Engineer: The target is a bacterial thiamine-binding protein domain-containing protein: MALMQITVIPLGLASSSVGEYVADIELFLQKAGVACQLNDMGTVIQGKAAELFGLAARIHELPFNKGVRRVVTQIVLDDRRDQAVAIGDKVAAVRARLALAK

The starting design is an 80-residue minibinder: SLISEVRRLRRATKGALRWVEGRGDESGDAKIVIKQLNLVIRAMDFVLENPDEVPDDEIRRAIRNARLALQLVKIVFINN

Computed backbone of the complex, before any changes:
Amino acid sequence: MALMQITVIPLGLASSSVGEYVADIELFLQKAGVACQLNDMGTVIQGKAAELFGLAARIHELPFNKGVRRVVTQIVLDDRRDQAVAIGDKVAAVRARLALAK
Amino acid sequence: SLISEVRRLRRATKGALRWVEGRGDESGDAKIVIKQLNLVIRAMDFVLENPDEVPDDEIRRAIRNARLALQLVKIVFINN
Repeated sequence: MALMQITVIPLGLASSSVGEYVADIELFLQKAGVACQLNDMGTVIQGKAAELFGLAARIHELPFNKGVRRVVTQIVLDDRRDQAVAIGDKVAAVRARLALAK
Repeated sequence: SLISEVRRLRRATKGALRWVEGRGDESGDAKIVIKQLNLVIRAMDFVLENPDEVPDDEIRRAIRNARLALQLVKIVFINN
């Protein structure tokens, strides 16, 4: 099992608002039934590495469907087979996590 | 150490933020990069303020995110 952090950054927009593109990704992952966590630094998804790369390709395409002409996608995939990997624990320190009282 | 790397990356990231802001670029792309730089700086600030309370995996993620934000600066403003 692996963890993937994926951040999709649409560029060339007239504004800095990316909310509709994030919402598209959220809806896609919800419909796919994918175990994930959303945060300000992107989306963390658990799965088999081959499936995660496939999801990344589909997630990357979503902004283009709304007329975006340039996308930077940052992917970190950590495929650990020497121990169990789970979503649900607090993720590495990001601002949203740092402010949590979970 | 992880903490010394966070301290180094925070300094580098703040330098990049000042450089980007100093360009006077008001485009949406510049604003997105500035937002990302500020997010990773706040995460690193939390690590440095709470070094014994943050697990190593969370420190490593803050380091990774800072490096990704610096890469984004290069992609957007330097490398095209």

How does it sit?

Analyst: All structures and binding effects here are computed predictions, not measurements. The binder's helix 2 lies against target loops, at Leu11, Gly12, Ser16, Val18, Asp40 and Met41. Helix 3 mainly covers the target's strands, meeting Gln5, Ile9, Val72, Gln74 and Val76.

Engineer: The first step mutates the binder with D29E+E58D+N80W. Asp29 touches target Leu11 and hydrogen-bonds to the target's Gly12 backbone, Glu58 meets target Arg97, and Asn80 grazes target Arg70. Is this likely to harm binding?

Analyst: Yes, it is predicted to be very harmful. No reliable pose emerges, so there are no new contacts to show which mutation is responsible.

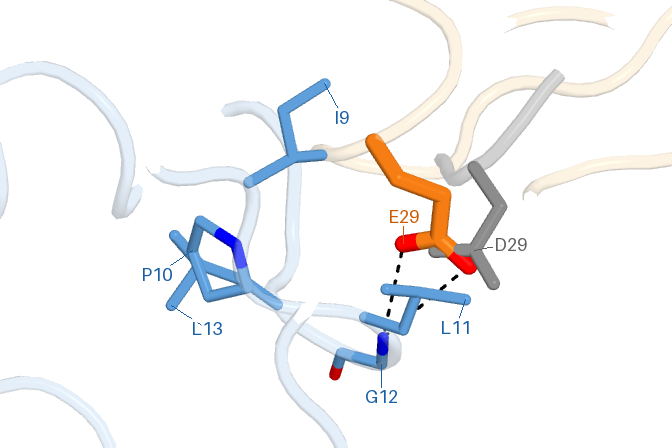
D29E near target Leu11 and Gly12, with the old side chain gray, the new one orange and target residues blue. In every panel, a dashed line is a polar contact in that particular model; only those that persist from model to model count as bonds in the text.

Engineer: In D29W+A43I+D57S, only the binder's Asp29 starts with a steady contact, on that same loop. Is the effect on affinity enhancing, neutral or detrimental?

Analyst: Strongly detrimental in the prediction, again without a dependable pose. Tryptophan may be too bulky for aspartate's place, though the other mutations could contribute.

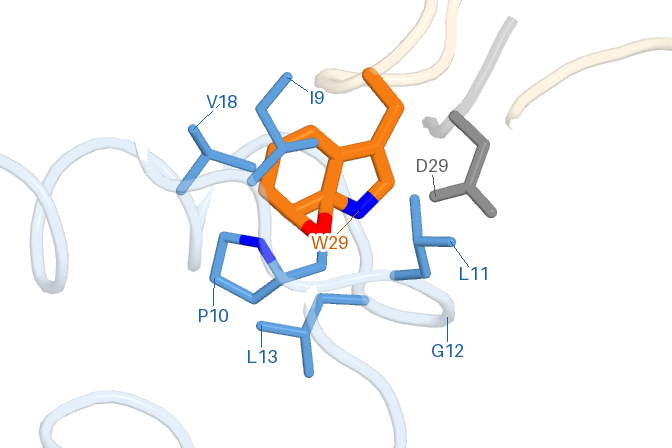
D29W near target Leu11, Gly12 and Val18.

Engineer: With L39Y+N65Q+I75K, does the binder gain or lose affinity? Leu39 rests on target Asp40 and Met41. Asn65 hydrogen-bonds to target Gln5 and touches target Met41, while Ile75 covers target Val72 and bonds through its backbone to target Arg70.

Analyst: It loses much of its predicted affinity and cannot be placed with confidence. Putting charged lysine against a hydrophobic valine is one plausible cost.

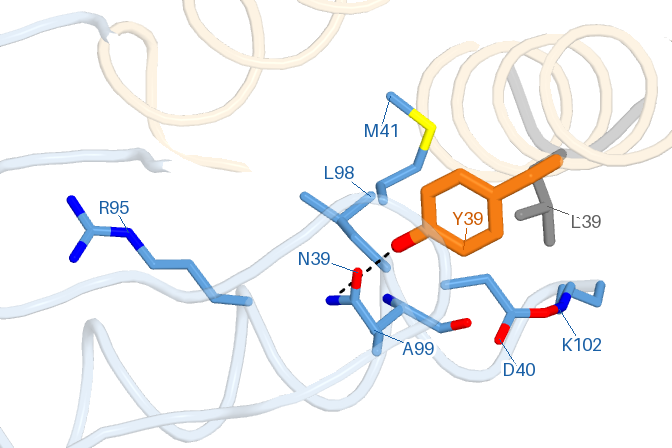
L39Y near target Asp40 and Met41.

Engineer: Take I32V+R61I+V76D. Binder Ile32 contacts target Ser16 and Val18, Arg61 brushes target Gln5, and the binder's Val76 meets target Leu11. True or false: this would outperform the parent.

Analyst: False, it is expected to bind far worse. No convincing pose forms. Aspartate beside the target's leucine may bury an unpaired charge, but that mutation is not isolated.

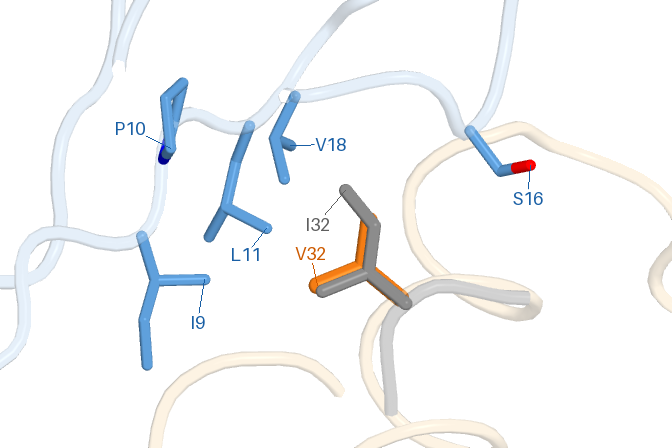
I32V near target Ser16 and Val18.

Engineer: Does K31R+L39I+A43V make the association less stable? On helix 2, Lys31 touches target Ser16, Leu39 meets target Asp40 and Met41, and Ala43 has no steady partner.

Analyst: No, modelled stability is about the same, and the parent stays. Arg31 and Ile39 keep those contacts, as suits conservative substitutions, and Val43 grazes target Leu98. Elsewhere the binder reaches target Val94 and Lys102, perhaps offsetting a lost hydrogen bond from its Arg64 to target Gln5.

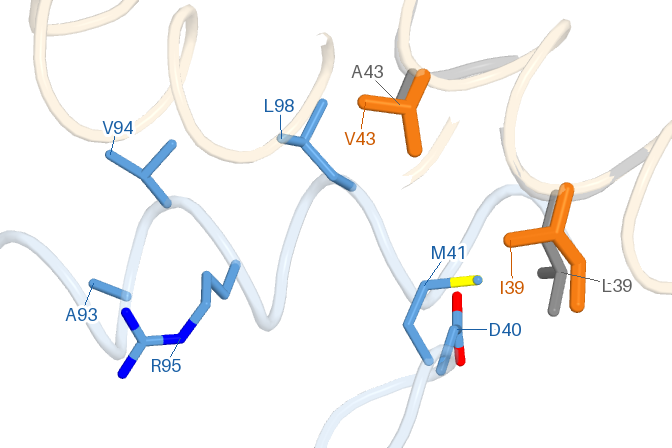
L39I+A43V near target Asp40, Met41 and Leu98.

Engineer: Does Q36L+R64E+N80D sacrifice binding strength? Binder Gln36 skims target Thr7, Ile9, Asp40 and Met41. Arg64 bonds to target Gln5 and leans on target Val76, and Asn80 grazes target Arg70.

Analyst: Yes, predicted strength falls sharply. Leu36 settles against target Ile9 and Met41, and Asp80 forms a salt bridge with target Arg70. However, Glu64 keeps only target Val76, and binder Leu39 leaves target Met41. The charge reversal at 64 may outweigh the added contacts.

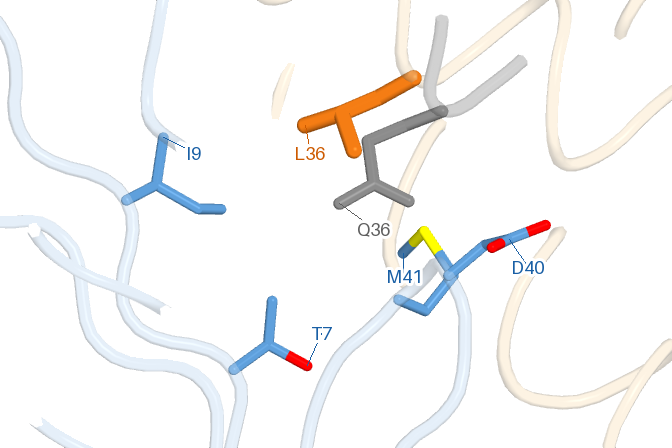
Q36L near target Ile9 and Met41.

Engineer: Is R42K+D57E+R61N likely to be harmful? Binder Arg42 and Asp57 lack steady contacts, and Arg61 only brushes target Gln5.

Analyst: No, it is predicted to be neutral, so the starting design remains the parent. Lys42 reaches target Lys102, while Glu57 and Asn61 have no lasting partner. These positions seem peripheral enough to accept polar substitutions.

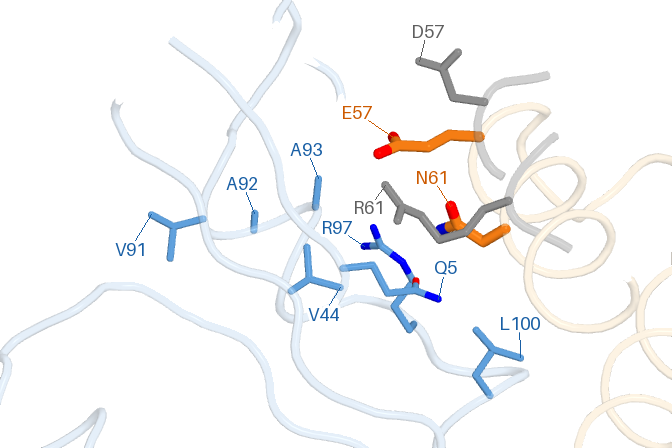
R61N+D57E with target Gln5, Val44 and Arg97.

Engineer: How would you classify I32T+L72Q+I75V? Binder Ile32 sits on target Ser16 and Val18, Leu72 on target Ile9 and Val72, and Ile75 against target Val72 and Arg70.

Analyst: As severely detrimental to computed affinity, with no trustworthy pose. Threonine and glutamine bring polar groups to largely hydrophobic surfaces, which probably undermines the packing.

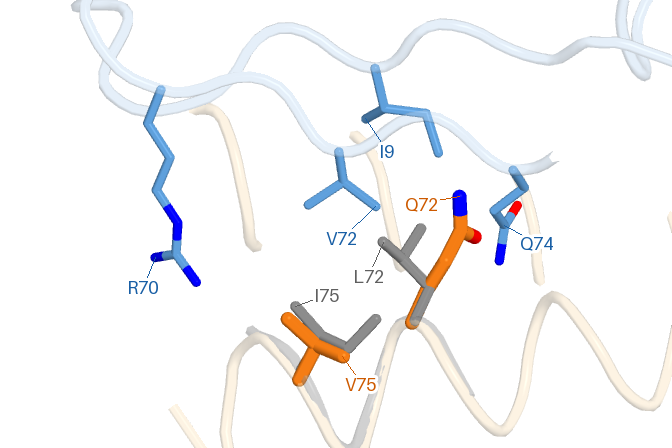
L72Q+I75V, laid onto the parent's pose, near target Ile9, Arg70 and Val72.

Engineer: Does G28A+R64M+R67Q gain or lose affinity? Binder Gly28 skims the target loop from Leu13 to Ser16, Arg64 engages target Gln5 and Val76, and Arg67 has no steady contact.

Analyst: It gains predicted affinity and becomes the parent. Ala28 nestles against target Leu13, Ser15 and Ser16. Met64 keeps target Val76 but gives up the hydrogen bond. Alanine may fill a small gap while steadying the helix, and methionine suits a valine neighbor, but neither can be credited alone.

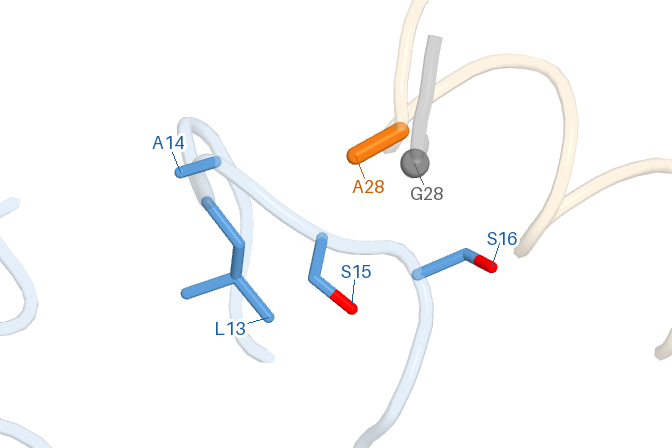
G28A near target Leu13, Ser15 and Ser16.

Engineer: True or false: I32Y+L39F+F46W would outperform this parent. Its Ile32 touches target Ser16 and Val18, Leu39 meets target Asp40, and Phe46 grazes target Leu98.

Analyst: False, it is predicted to underperform. Tyr32 contacts target Ile9 and Val18, Phe39 target Asp40 and Met41, and Trp46 target Arg97 and Ala101. Yet binder Ala28 loses target Leu13, and Leu72 loses target Val72, suggesting that the larger rings disturb the existing fit.

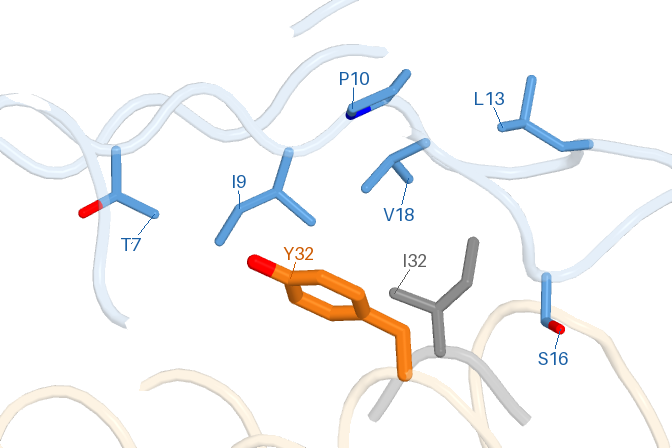
I32Y near target Ile9, Ser16 and Val18.

Engineer: Does R42I+N65K+L68E destabilize the association? Binder Arg42 now bonds to the target's Lys102 backbone, and Asn65 engages target Gln5 and Met41. Leu68 lies against target Gln74 and bonds to it through its own backbone.

Analyst: Yes, the modelled association is less stable. Ile42 loses contact, and binder Val40 leaves target Met41. Lys65 touches target Gln5 and bonds to the target's Thr7 and Met41 backbone, Glu68 retains target Gln74, and helix 2 adds polar contacts to target Asp40. Stripping water from the new charges may cost more than those bonds repay.

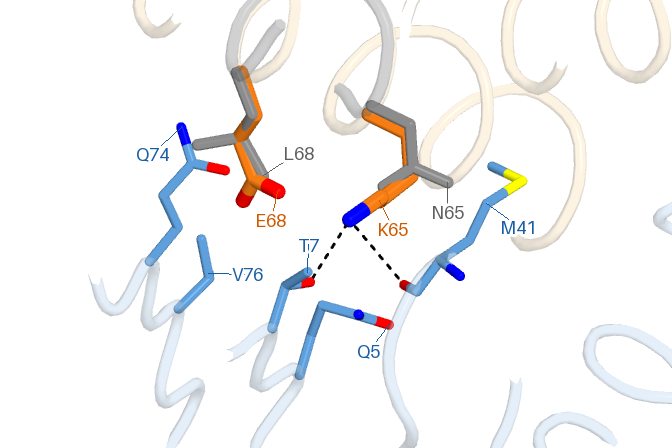
N65K+L68E near target Gln5, Thr7, Met41 and Gln74.

Engineer: Is strength sacrificed with A28V+I32R+L68A? Binder Ala28 touches target Leu13, Ser15 and Ser16, Ile32 target Ser16 and Val18, and Leu68 target Gln74.

Analyst: Yes, a great deal, by prediction. Val28 keeps only the serines, while Arg32 touches target Val18 and bonds to the target's Pro10 backbone. Ala68 retains the backbone bond without the packing. Binder Lys31 and Leu72 also shed contacts, so crowding at the loop and a gap over the strands may both contribute.

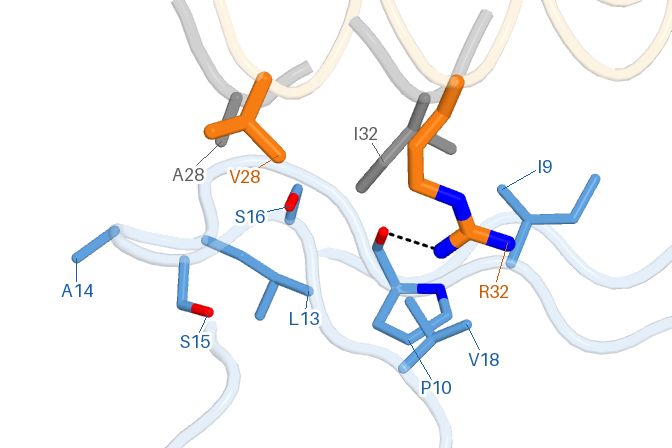
I32R+A28V near target Pro10, Ser15, Ser16 and Val18.

Engineer: Is D29E+L39I+E58Y likely to hurt? Binder Asp29 holds target Leu11 and Gly12, Leu39 meets target Asp40, and Glu58 brushes target Val94.

Analyst: Yes, it is expected to harm binding. Glu29 keeps its partners, Ile39 adds target Met41, and Tyr58 reaches target Met41, Val94 and Leu98. But the pose shifts, and binder Ala28 and Lys31 lose their contacts with the target's loop serines. The longer glutamate or the tyrosine may displace helix 2.

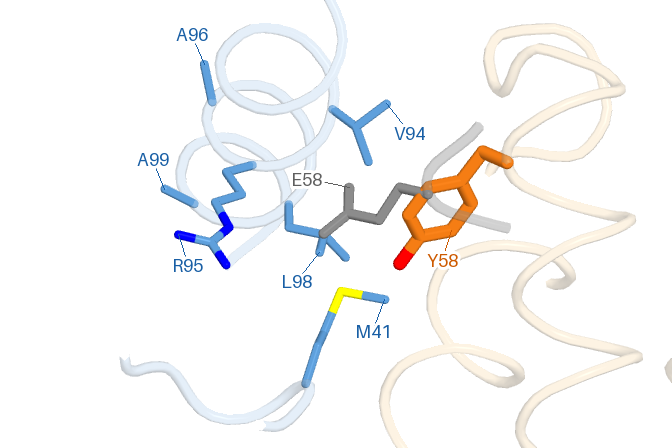
E58Y near target Met41, Val94 and Leu98.

Engineer: Classify Q36Y+F46D+E58Y: enhancing, neutral or detrimental? The binder's old contacts are all faint: Gln36 with target Thr7, Ile9, Asp40 and Met41, Phe46 with target Leu98, and Glu58 with target Val94.

Analyst: Enhancing for predicted affinity, and this becomes the parent. Tyr36 lies against target Ile9 and Met41, while Asp46 and Tyr58 have no steady partners. Binder Lys35 gains a bond to the target's Ser16 backbone, Gln71 bonds to target Gln74, and Met64 reaches target Gln5. The ring at 36 plausibly helps, but leucine reaches the same partners in a much poorer variant, so covering them is no guarantee.

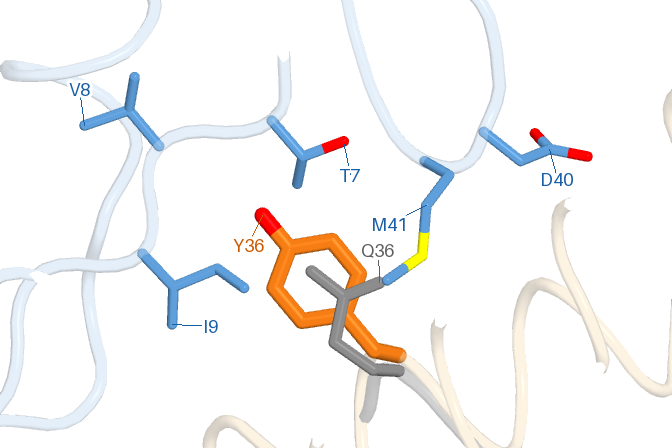
Q36Y near target Ile9 and Met41.

Engineer: Does K31Q+M64D+N65D gain or lose affinity against that parent? Its Lys31 touches target Ser16, Met64 target Gln5 and Val76, and Asn65 target Gln5 and Met41.

Analyst: It loses heavily in computed affinity. Gln31 adds a bond to target Ser16 and Asp65 keeps its partners, but Asp64 scarcely reaches the target. Binder Leu68 loses target Val76 and its bond to target Gln74. As with glutamate earlier, an acid at 64 seems poorly suited to this uncharged patch.

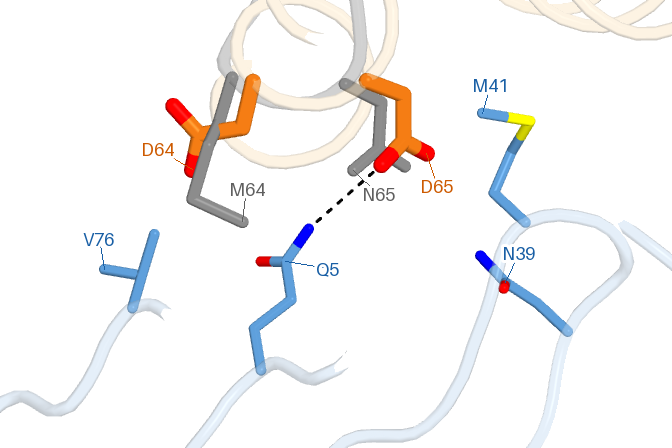
N65D+M64D near target Gln5, Met41 and Val76.

Engineer: True or false: K31S+V40K+E53Y would bind better than the parent. Binder Lys31 meets target Ser16, Val40 meets target Met41, and Glu53, in a loop, has no steady contact.

Analyst: False, predicted binding is weaker. Ser31 only grazes target Ser16, Lys40 trades target Met41 for a faint touch on target Asp40, and Tyr53 stays unengaged. The bonds from binder Lys35 and Gln71 also disappear. Losing hydrophobic cover on the methionine is a likely contributor.

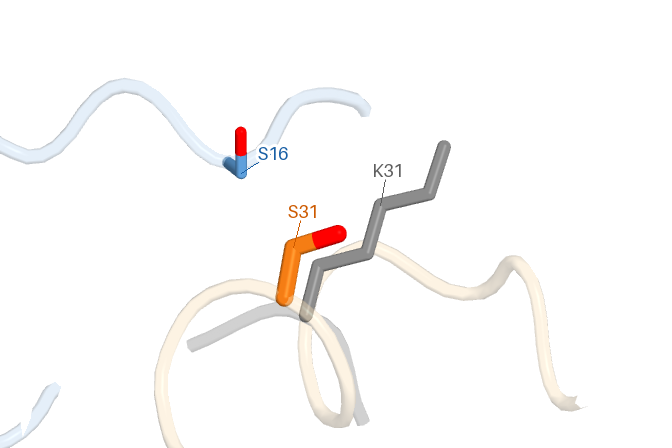
K31S near target Ser16.

Engineer: Does D29E+K31R+K35P make the association less stable? Binder Asp29 holds target Leu11 and Gly12, Lys31 touches target Ser16, and Lys35 bonds to that serine's backbone.

Analyst: Yes, far less stable as modelled. Glu29 adds target Ile9, and Arg31 bonds to target Ser15 and touches target Val18, but Pro35 has no steady contact. The pose shifts, separating binder Tyr36 from target Ile9 and binder Ile32 from target Ser16. Proline probably distorts helix 2, and Glu29 again accompanies a shift.

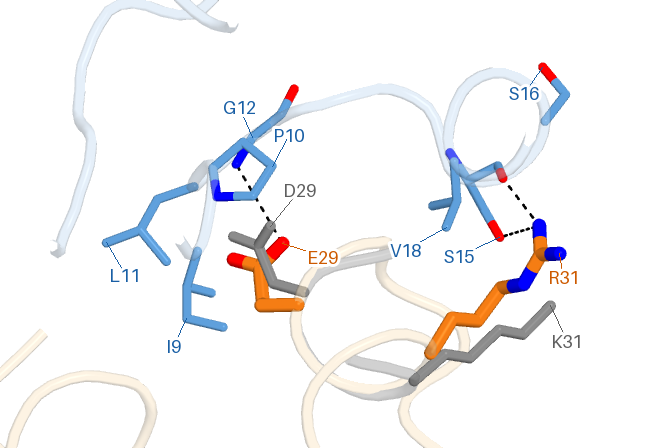
D29E+K31R, with the parent laid onto the new pose, near target Leu11, Ser15 and Val18.

Engineer: Which design is best overall?

Analyst: The one carrying G28A+R64M+R67Q and Q36Y+F46D+E58Y. It has a confidently modelled interface and is predicted to bind far better than the start: SLISEVRRLRRATKGALRWVEGRGDESADAKIVIKYLNLVIRAMDDVLENPDEVPDDYIRRAIMNAQLALQLVKIVFINN

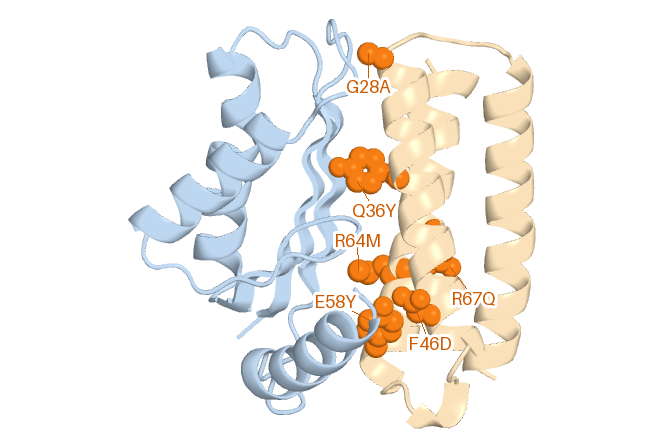
The final complex, with the target pale blue, the binder pale orange and side chains that differ from the start as orange spheres.

Engineer: What does this target want from a binder?

Analyst: Since the mutations come in groups, each preference is an inference. On binder helix 2, the predictions favor a close fit to the target's Leu11 to Val18 loop: small Ala28, short Asp29 for the backbone bond, hydrophobic Ile32, and long side chains such as lysine at 31 and 35. They also favor aromatic Tyr36 and compact Val40 against target Met41.

On helix 3, they favor hydrophobic Met64, Leu68, Leu72, Ile75 and Val76, with the neutral amides Asn65 and Gln71 bonding to target Gln5 and Gln74. Binder positions 42, 57 and 61 appear more forgiving.

They disfavor acids at binder position 64, new charges or polar groups on hydrophobic contacts, larger residues at 29 and 32, and proline within helix 2. Added contacts appear to help little when the existing fit is disturbed.